Fitting a minibinder to a charged site on Mini-ribonuclease 3

A surface that mixes acidic, basic and nonpolar side chains poses a problem of matching. A binder must cover the nonpolar patches while giving a partner to each charge it takes out of water. The site considered here, on Mini-ribonuclease 3 from Eubacteriales, is such a surface, and the binder is a three-helix protein of 66 residues. Every structure and every effect on binding described here comes from a computer prediction of the interface, and none is measured.

Target sequence: MSSEQKLEYIHPSVLAFLGDAAYELHVRRAMIDTGEFHSDMLHRKAVHFVRAESQAIAIKALLPELSEEEQALVKRARNKKVSSQPRHADPVSYKWATAFEALLGYWVLKGEDEKVKEVSLRAMEIIRKSRVPERCPQKGEPAPQKEDSHE

Starting binder: QSEEEYARDLGEVLFGKVMRAVEGGLEDKAEAIRNVRKMYRSLDDETWDRAARYLLEFLKEEEENQ

Co-folded model of the target and the binder:
């Protein structure tokens, strides 16, 4: 991009398209860095961090730490009309997740690679601490054991 | 925790990736589906098939709401 002013007017889905890839890179890298090399488990762990509910929690917690310009971008991206409102998922979470990824995509286009990395890792920490229900065991905490698990 | 819950969550993730590309004007729906398949090509066929069924269900629901 030759002008920073034009970055803010890029459709949020385009920014999120880019930010999705950038965030997932850091998620997958972090999973491998924990010593997990089993591909099935890596995919399962990654889903926990990239699903819309988790991303929404992360960006809401990050929002007060962002500059006024960044907060405005997040709010515009969250409020931008999108063609899909999936019934299977919480619509509020979907809009926030799109805004989270749009923010990351914005930073990628600005060449703020270190900030993308730092914020991605911080988002993962927020998600880990939030106790968002995980559909598969999360390493680093004892797996919840219910009556239907006997191992 | 269940395989079905994981498949649904993955289907939701795939749906988001497809719709971001489509709504951004970057890919058509078929192209976007093919690209997410490639992104997850290391998944075994059964796991992919379950998640893909959710993806297609969510895409059909989205079309019906237009």
């Amino acid at each position: 991009m030759s002008s920073e002013q034009k970055l803010e007017y890029i459709h949020p889905s385009v920014l999120a398209f880019l930010g999705d890839a950038a965030y997932e890179l850091h998620v997958r890298r972090a999973m491998i860095d924990t010593g997990e090399f089993h591909s099935d488990m890596l995919h399962r762990k990654a889903v926990h961090f990239v699903r819309a509910e988790s991303q929404a929690i992360a960006i809401k917690a990050l929002l007060p730490e962002l500059s006024e310009e960044e907060q405005a971008l997040v709010k515009r991206a969250r409020n931008k009309k999108v063609s899909s409102q999936p019934r299977h998922a919480d619509p509020v979470s979907y809009k926030w997740a799109t805004a989270f990824e749009a923010l990351l995509g914005y930073w990628v286009l600005k060449g703020e690679d270190e900030k993308v990395k730092e914020v991605s890792l911080r988002a993962m920490e927020i998600i880990r601490k939030s106790r968002v229900p995980e559909r598969c065991p999360q390493k680093g905490e004892p797996a919840p054991q219910k009556e239907d698990s006997h191992e | 925790q269940s395989e079905e819950e994981y498949a649904r969550d993955l289907g939701e993730v795939l749906f988001g990736k497809v719709m971001r590309a489509v709504e951004g004007g970057l890919e058509d729906k078929a192209e976007a589906i093919r690209n997410v398949r490639k992104m997850y090509r290391s998944l075994d066929d059964e796991t992919w098939d379950r998640a893909a069924r959710y993806l297609l269900e969510f895409l059909k629901e989205e079309e019906e709401n237009q």

The binder's first helix makes most of the contacts, lying against target residues that include F17, D20, E24, R44, V47 and R51. Each trial mutates the template, meaning the best design so far, and is compared with it. Mutations always refer to the binder.

Trial 1 makes Q1T, which our model suggests does not affect recognition of the target. Q1, at the binder's N-terminus, only grazes target E134 and R135, and threonine finds no lasting partner, so there seems little to lose here. The template is unchanged.

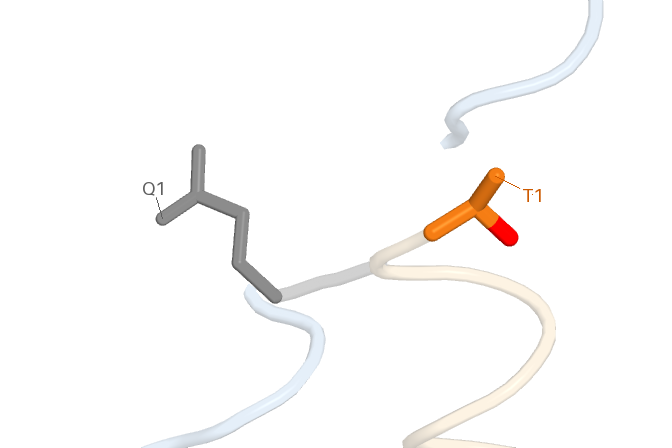
Q1T, with the old side chain in gray and the new in orange; target residues, blue in the close-ups, are too distant to appear here. These views use one predicted model apiece and draw its polar contacts as dashes; only those that persist from model to model count as bonds in the text.

Trial 2 introduces Y40W in helix 2, and predicted binding is weaker than for the template. Both rings rest against target H43, so the contacts do not explain the difference. Tyrosine stays.

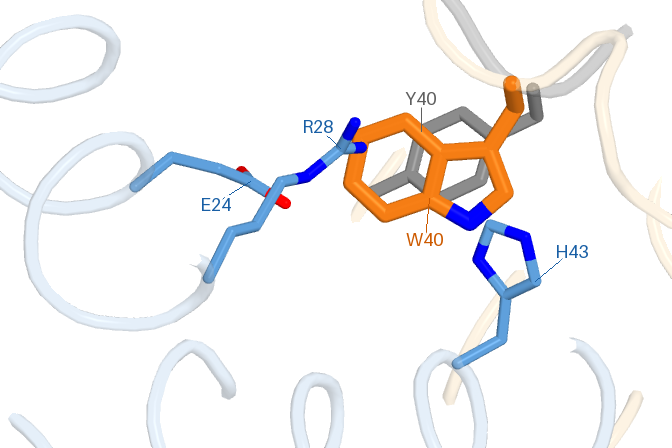
Y40W with target E24, R28 and H43.

Trial 3 combines Y6Q, D9Y and K17H in helix 1, and this form is predicted to grip the target far less tightly. In the template, Y6 lies on target R44 and V47, D9 forms salt bridges with target R51 and R135, and K17 pairs with target D20 and E24. The variant cannot be placed reliably on the target. Removing a ring and both charges together plausibly costs too much, though no single mutation can be blamed, and all are discarded.

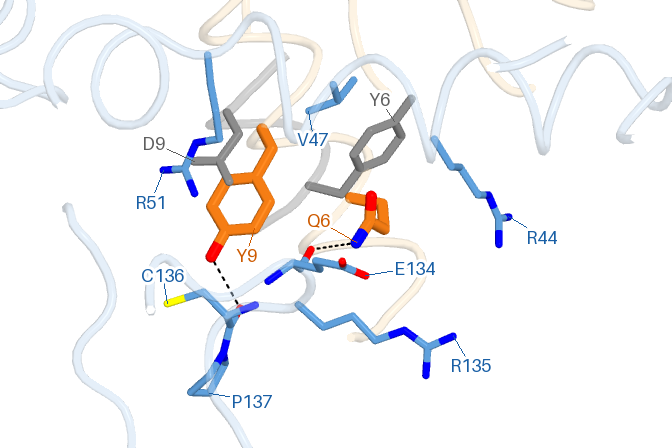
D9Y and Y6Q with target R44, V47, R51 and E134 to P137.

Trial 4, K17R, gives a predicted loss of affinity. Arginine preserves the salt bridges to target D20 and E24 and also presses against D20. Charge alone therefore does not account for the result; perhaps the smaller tip of lysine fits these carboxylates better. Lysine is retained.

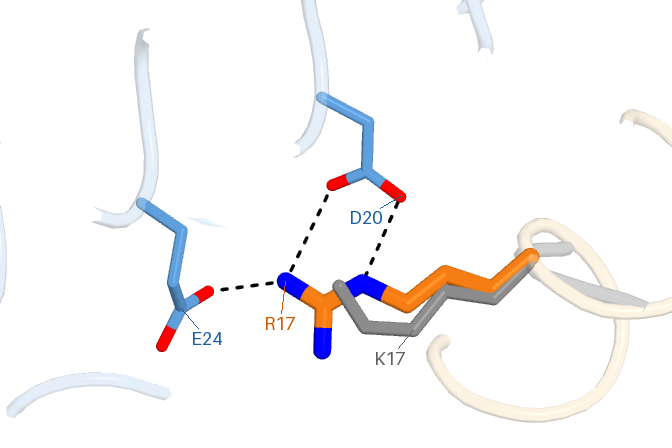
K17R with target D20 and E24.

Trial 5 brings together Q1M, G24S and S42W, which our model suggests hinder recognition. M1 is scarcely engaged, and S24 meets target S13 and V14, which glycine only brushed. In the loop after helix 2, W42 lies on target R28 and H43 but gives up serine's hydrogen bond to H43. That lost bond or crowding at position 24 could be responsible, and the set is dropped.

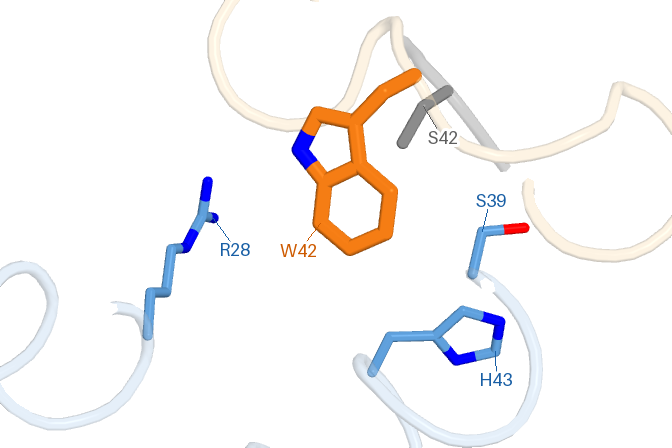
S42W with target R28, S39 and H43.

Trial 6 makes Y6F, and with it in place, modelled binding is stronger than for the template. The ring still covers target R44 and V47 and now also reaches R135 and P137. Elsewhere, binder D44 gains a salt bridge to target R44. Only a hydroxyl has been removed, which suggests that the valine and the nonpolar stem of the arginine suit a plain hydrocarbon ring. This design becomes the template.

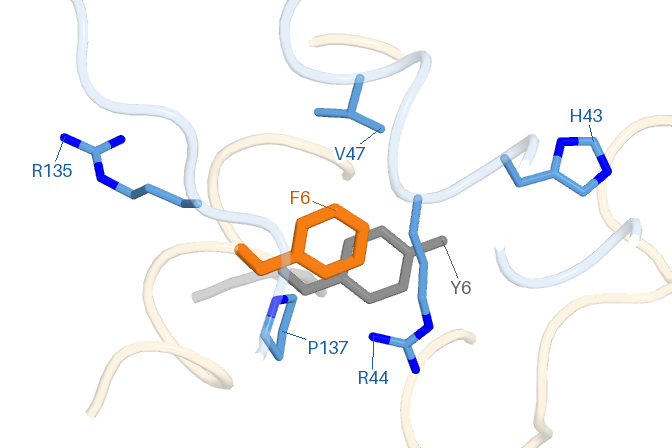
Y6F with target H43, R44, V47, R135 and P137.

Trial 7 tests E62Y in helix 3, and this form is expected to grip the target just as tightly. Glutamate touches target S83, whereas tyrosine touches the neighboring S84. One contact with this polar loop seems as good as the other, and the template stands.

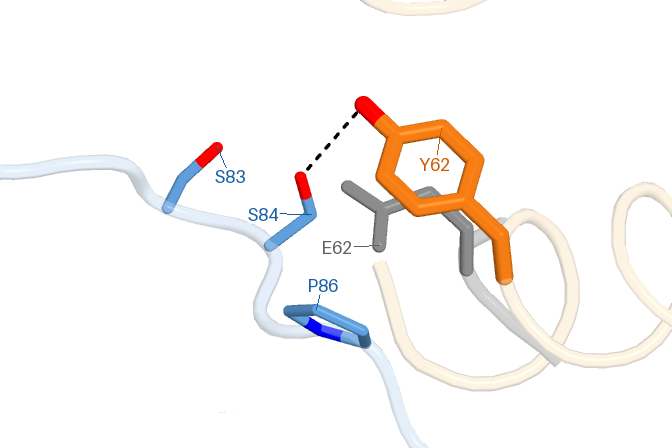
E62Y with target S83, S84 and P86.

Trial 8 joins E3M, D9Y and D44W, for a predicted loss of affinity. M3 leaves target P137 and only skims R44. Y9 lies against target R51 but cannot make aspartate's salt bridges to R51 and R135. W44 removes a like-charge pairing with target D40 and hydrogen-bonds to it through the backbone, but forfeits the salt bridge to R44. Stripping acids from beside these arginines is a likely cause, although the mutations are not separated. None is kept.

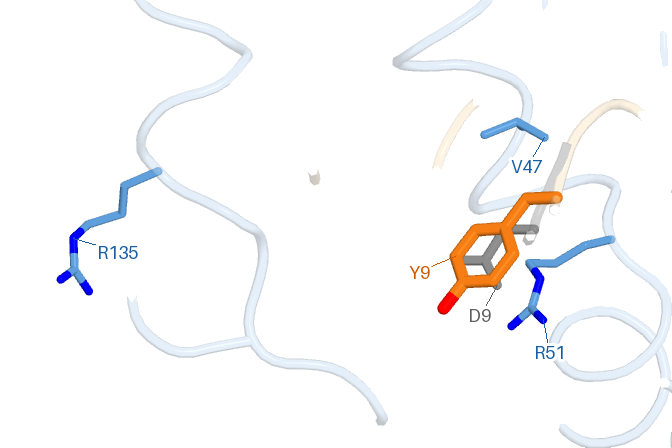
D9Y with target V47, R51 and R135.

Trial 9 combines G16N, R20H and D44S, which our model suggests enhance recognition. In helix 1, N16 rests on target Y94, which glycine hardly reached. R20 had salt bridges to target D20 and E101; H20 instead nestles against target A16, F17 and Y94 and hydrogen-bonds to T98 and E101. In the loop, S44 gives up the salt bridge to target R44 but replaces the repulsion from target D40 with hydrogen bonds. Closer packing and better-matched polar groups may outweigh the lost ion pairs. The credit belongs to the set, which enters the template.

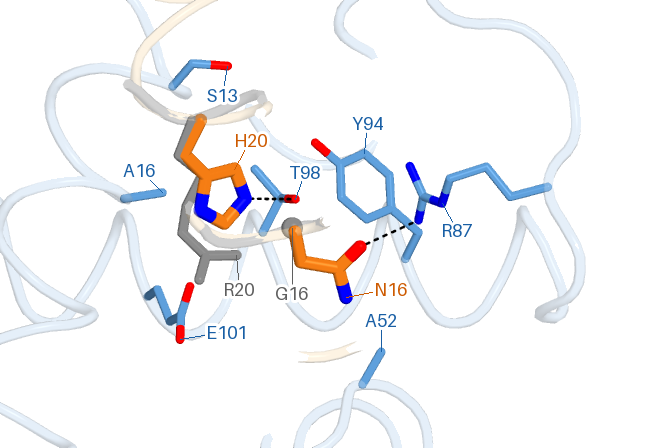
R20H and G16N with target S13, A16, A52, R87, Y94, T98 and E101.

Trial 10 tries E62Y on the new template, and predicted binding is about the same. Tyrosine covers target S83 and S84, where glutamate made only a glancing contact with S84. However, binder H20 and E23 lose hydrogen bonds to target T98 and Y94, respectively, which may offset any benefit. Glutamate stays.

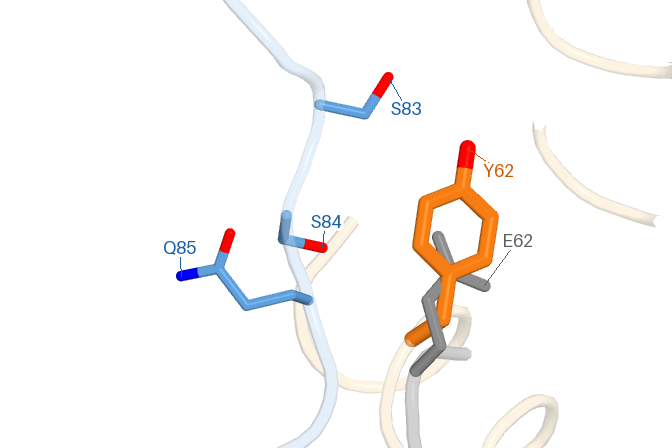
E62Y with target S83, S84 and Q85.

Trial 11 makes M19R, Y40R and F58Q, and this form is predicted to grip the target much less tightly. R19 in helix 1 adds contacts with target Q85 and Y94 and a hydrogen bond to the backbone of S84. But R40 abandons target H43, and Q58 in helix 3 loses phenylalanine's contact with target H88. Losing both rings may harm the interface or the binder's own packing, though the arginine at 19 could also contribute. The template is unchanged.

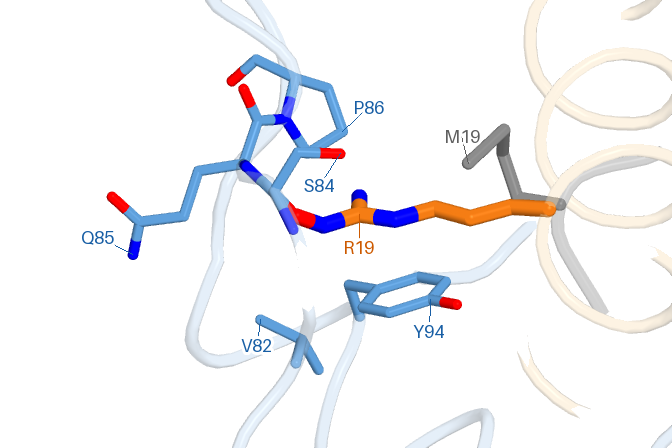
M19R with target V82, S84, Q85, P86 and Y94.

Trial 12, R53P, gives a predicted loss of affinity. Neither residue makes a persistent contact with the target. Proline lacks the backbone NH that a helix needs, so it probably distorts helix 3, which might explain why binder L43 comes away from target D40. Arginine is retained.

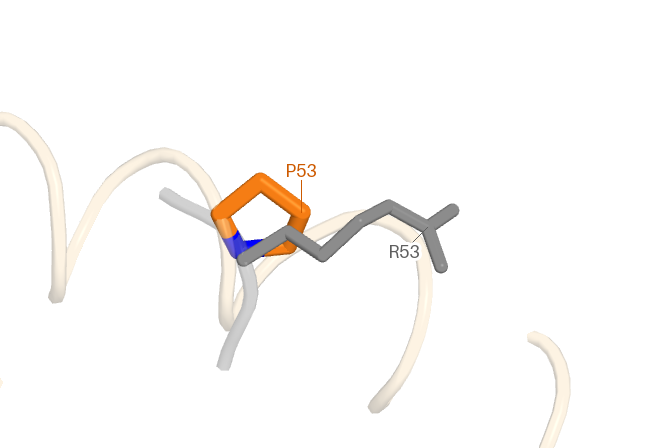
R53P, with no target residue near enough to draw.

Trial 13 combines F6H, F15Y and E62D, which our model suggests leave recognition about the same. H6 keeps target R44 but loses H43 and V47. Y15 in helix 1 reaches target P86, where F15 had no stable contact in this template, and D62 remains peripheral. A loss and a gain may cancel, so we cannot conclude that each mutation is harmless alone. None is carried forward.

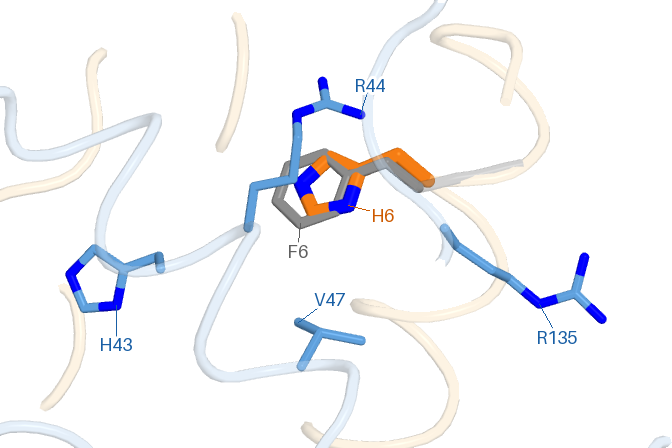
F6H with target H43, R44, V47 and R135.

Trial 14 introduces L10I, M19T and Q66M, and modelled binding is about the same as for the template. I10 touches target V47 as leucine did, T19 remains marginal to target Y94, and the C-terminal M66 settles on target S84. Polar contacts elsewhere are both gained and lost, consistent with little net change. The template stands.

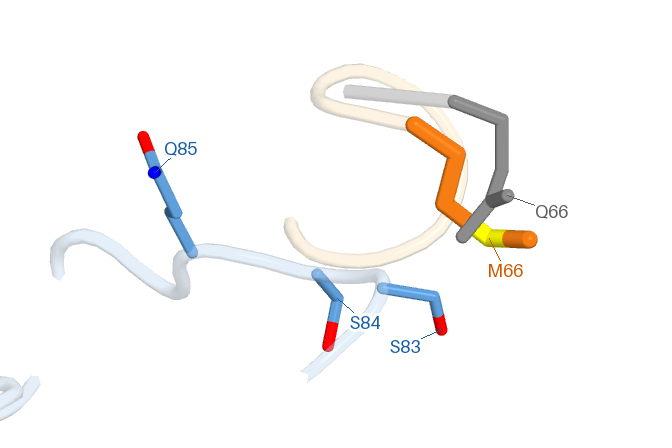
Q66M with target S83, S84 and Q85.

Trial 15 tests E61R in helix 3, and this form is expected to grip the target less tightly. Glutamate only brushes target H88, and arginine only brushes R87. Direct contacts explain little, but placing a positive charge near another arginine is plausibly unfavorable. Glutamate stays.

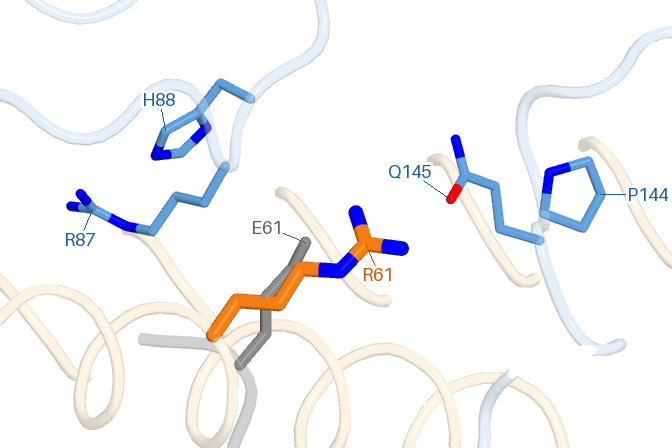
E61R with target R87, H88, P144 and Q145.

Trial 16 joins E3D, E27M and T47A, for a predicted gain in affinity. D3 keeps the salt bridge to target R44 with a shorter side chain. M27, in the loop after helix 1, lies against target F17, offering that ring a nonpolar partner where glutamate hardly made contact. A47 in helix 3 gives up threonine's hydrogen bond to target D40. The methionine is an appealing explanation, but it is not tested alone, and all three mutations are kept.

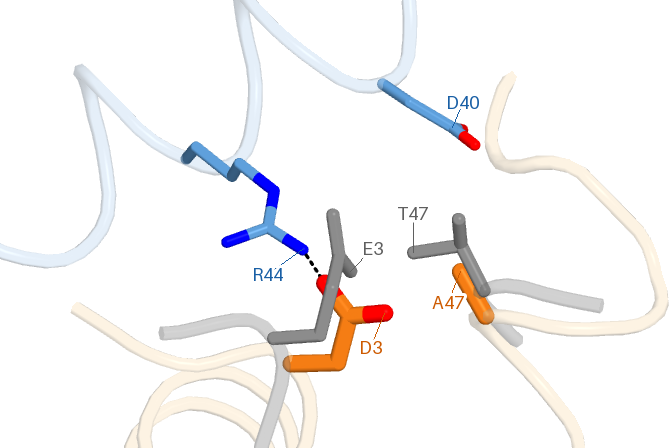
E3D and T47A with target D40 and R44.

The best design overall carries E3D, Y6F, G16N, R20H, E27M, D44S and T47A. It is predicted to bind far better than the starting binder, and its interface is modelled with confidence.

Final binder: QSDEEFARDLGEVLFNKVMHAVEGGLMDKAEAIRNVRKMYRSLSDEAWDRAARYLLEFLKEEEENQ

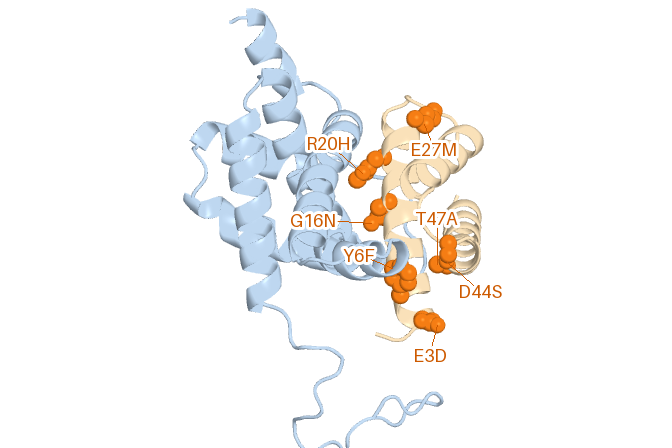
The final complex, with the target in pale blue, the binder in pale orange and side chains that differ from the start as orange spheres.

The predictions favor an interface carried mainly by helix 1. Phenylalanine at binder position 6 covers target H43, R44 and V47, acids at 3, 9 and 12 face target R44 and R51, and lysine at 17 pairs with target D20 and E24. Asparagine at 16 and histidine at 20 fit against target Y94, while E23 hydrogen-bonds to target S13, S83 and Y94. Nonpolar residues at 21, 26 and 27 cover target F17. Beyond these, the favored design has tyrosine at 40 against target H43, serines at 42 and 44 bonding to target H43 and D40, and F58 and E61 beside target P86 and R87. Only some of these positions are tested singly, so the rest are inferences from grouped mutations or from the modelled structure.

The predictions argue against proline within helix 3, arginine at 17 or 61, and tryptophan at 40. Less directly, they discourage removing the acid at 9 or the rings at 40 and 58. Extra contacts from position 62 bring no predicted benefit, so a larger side chain should not be assumed to be a better one.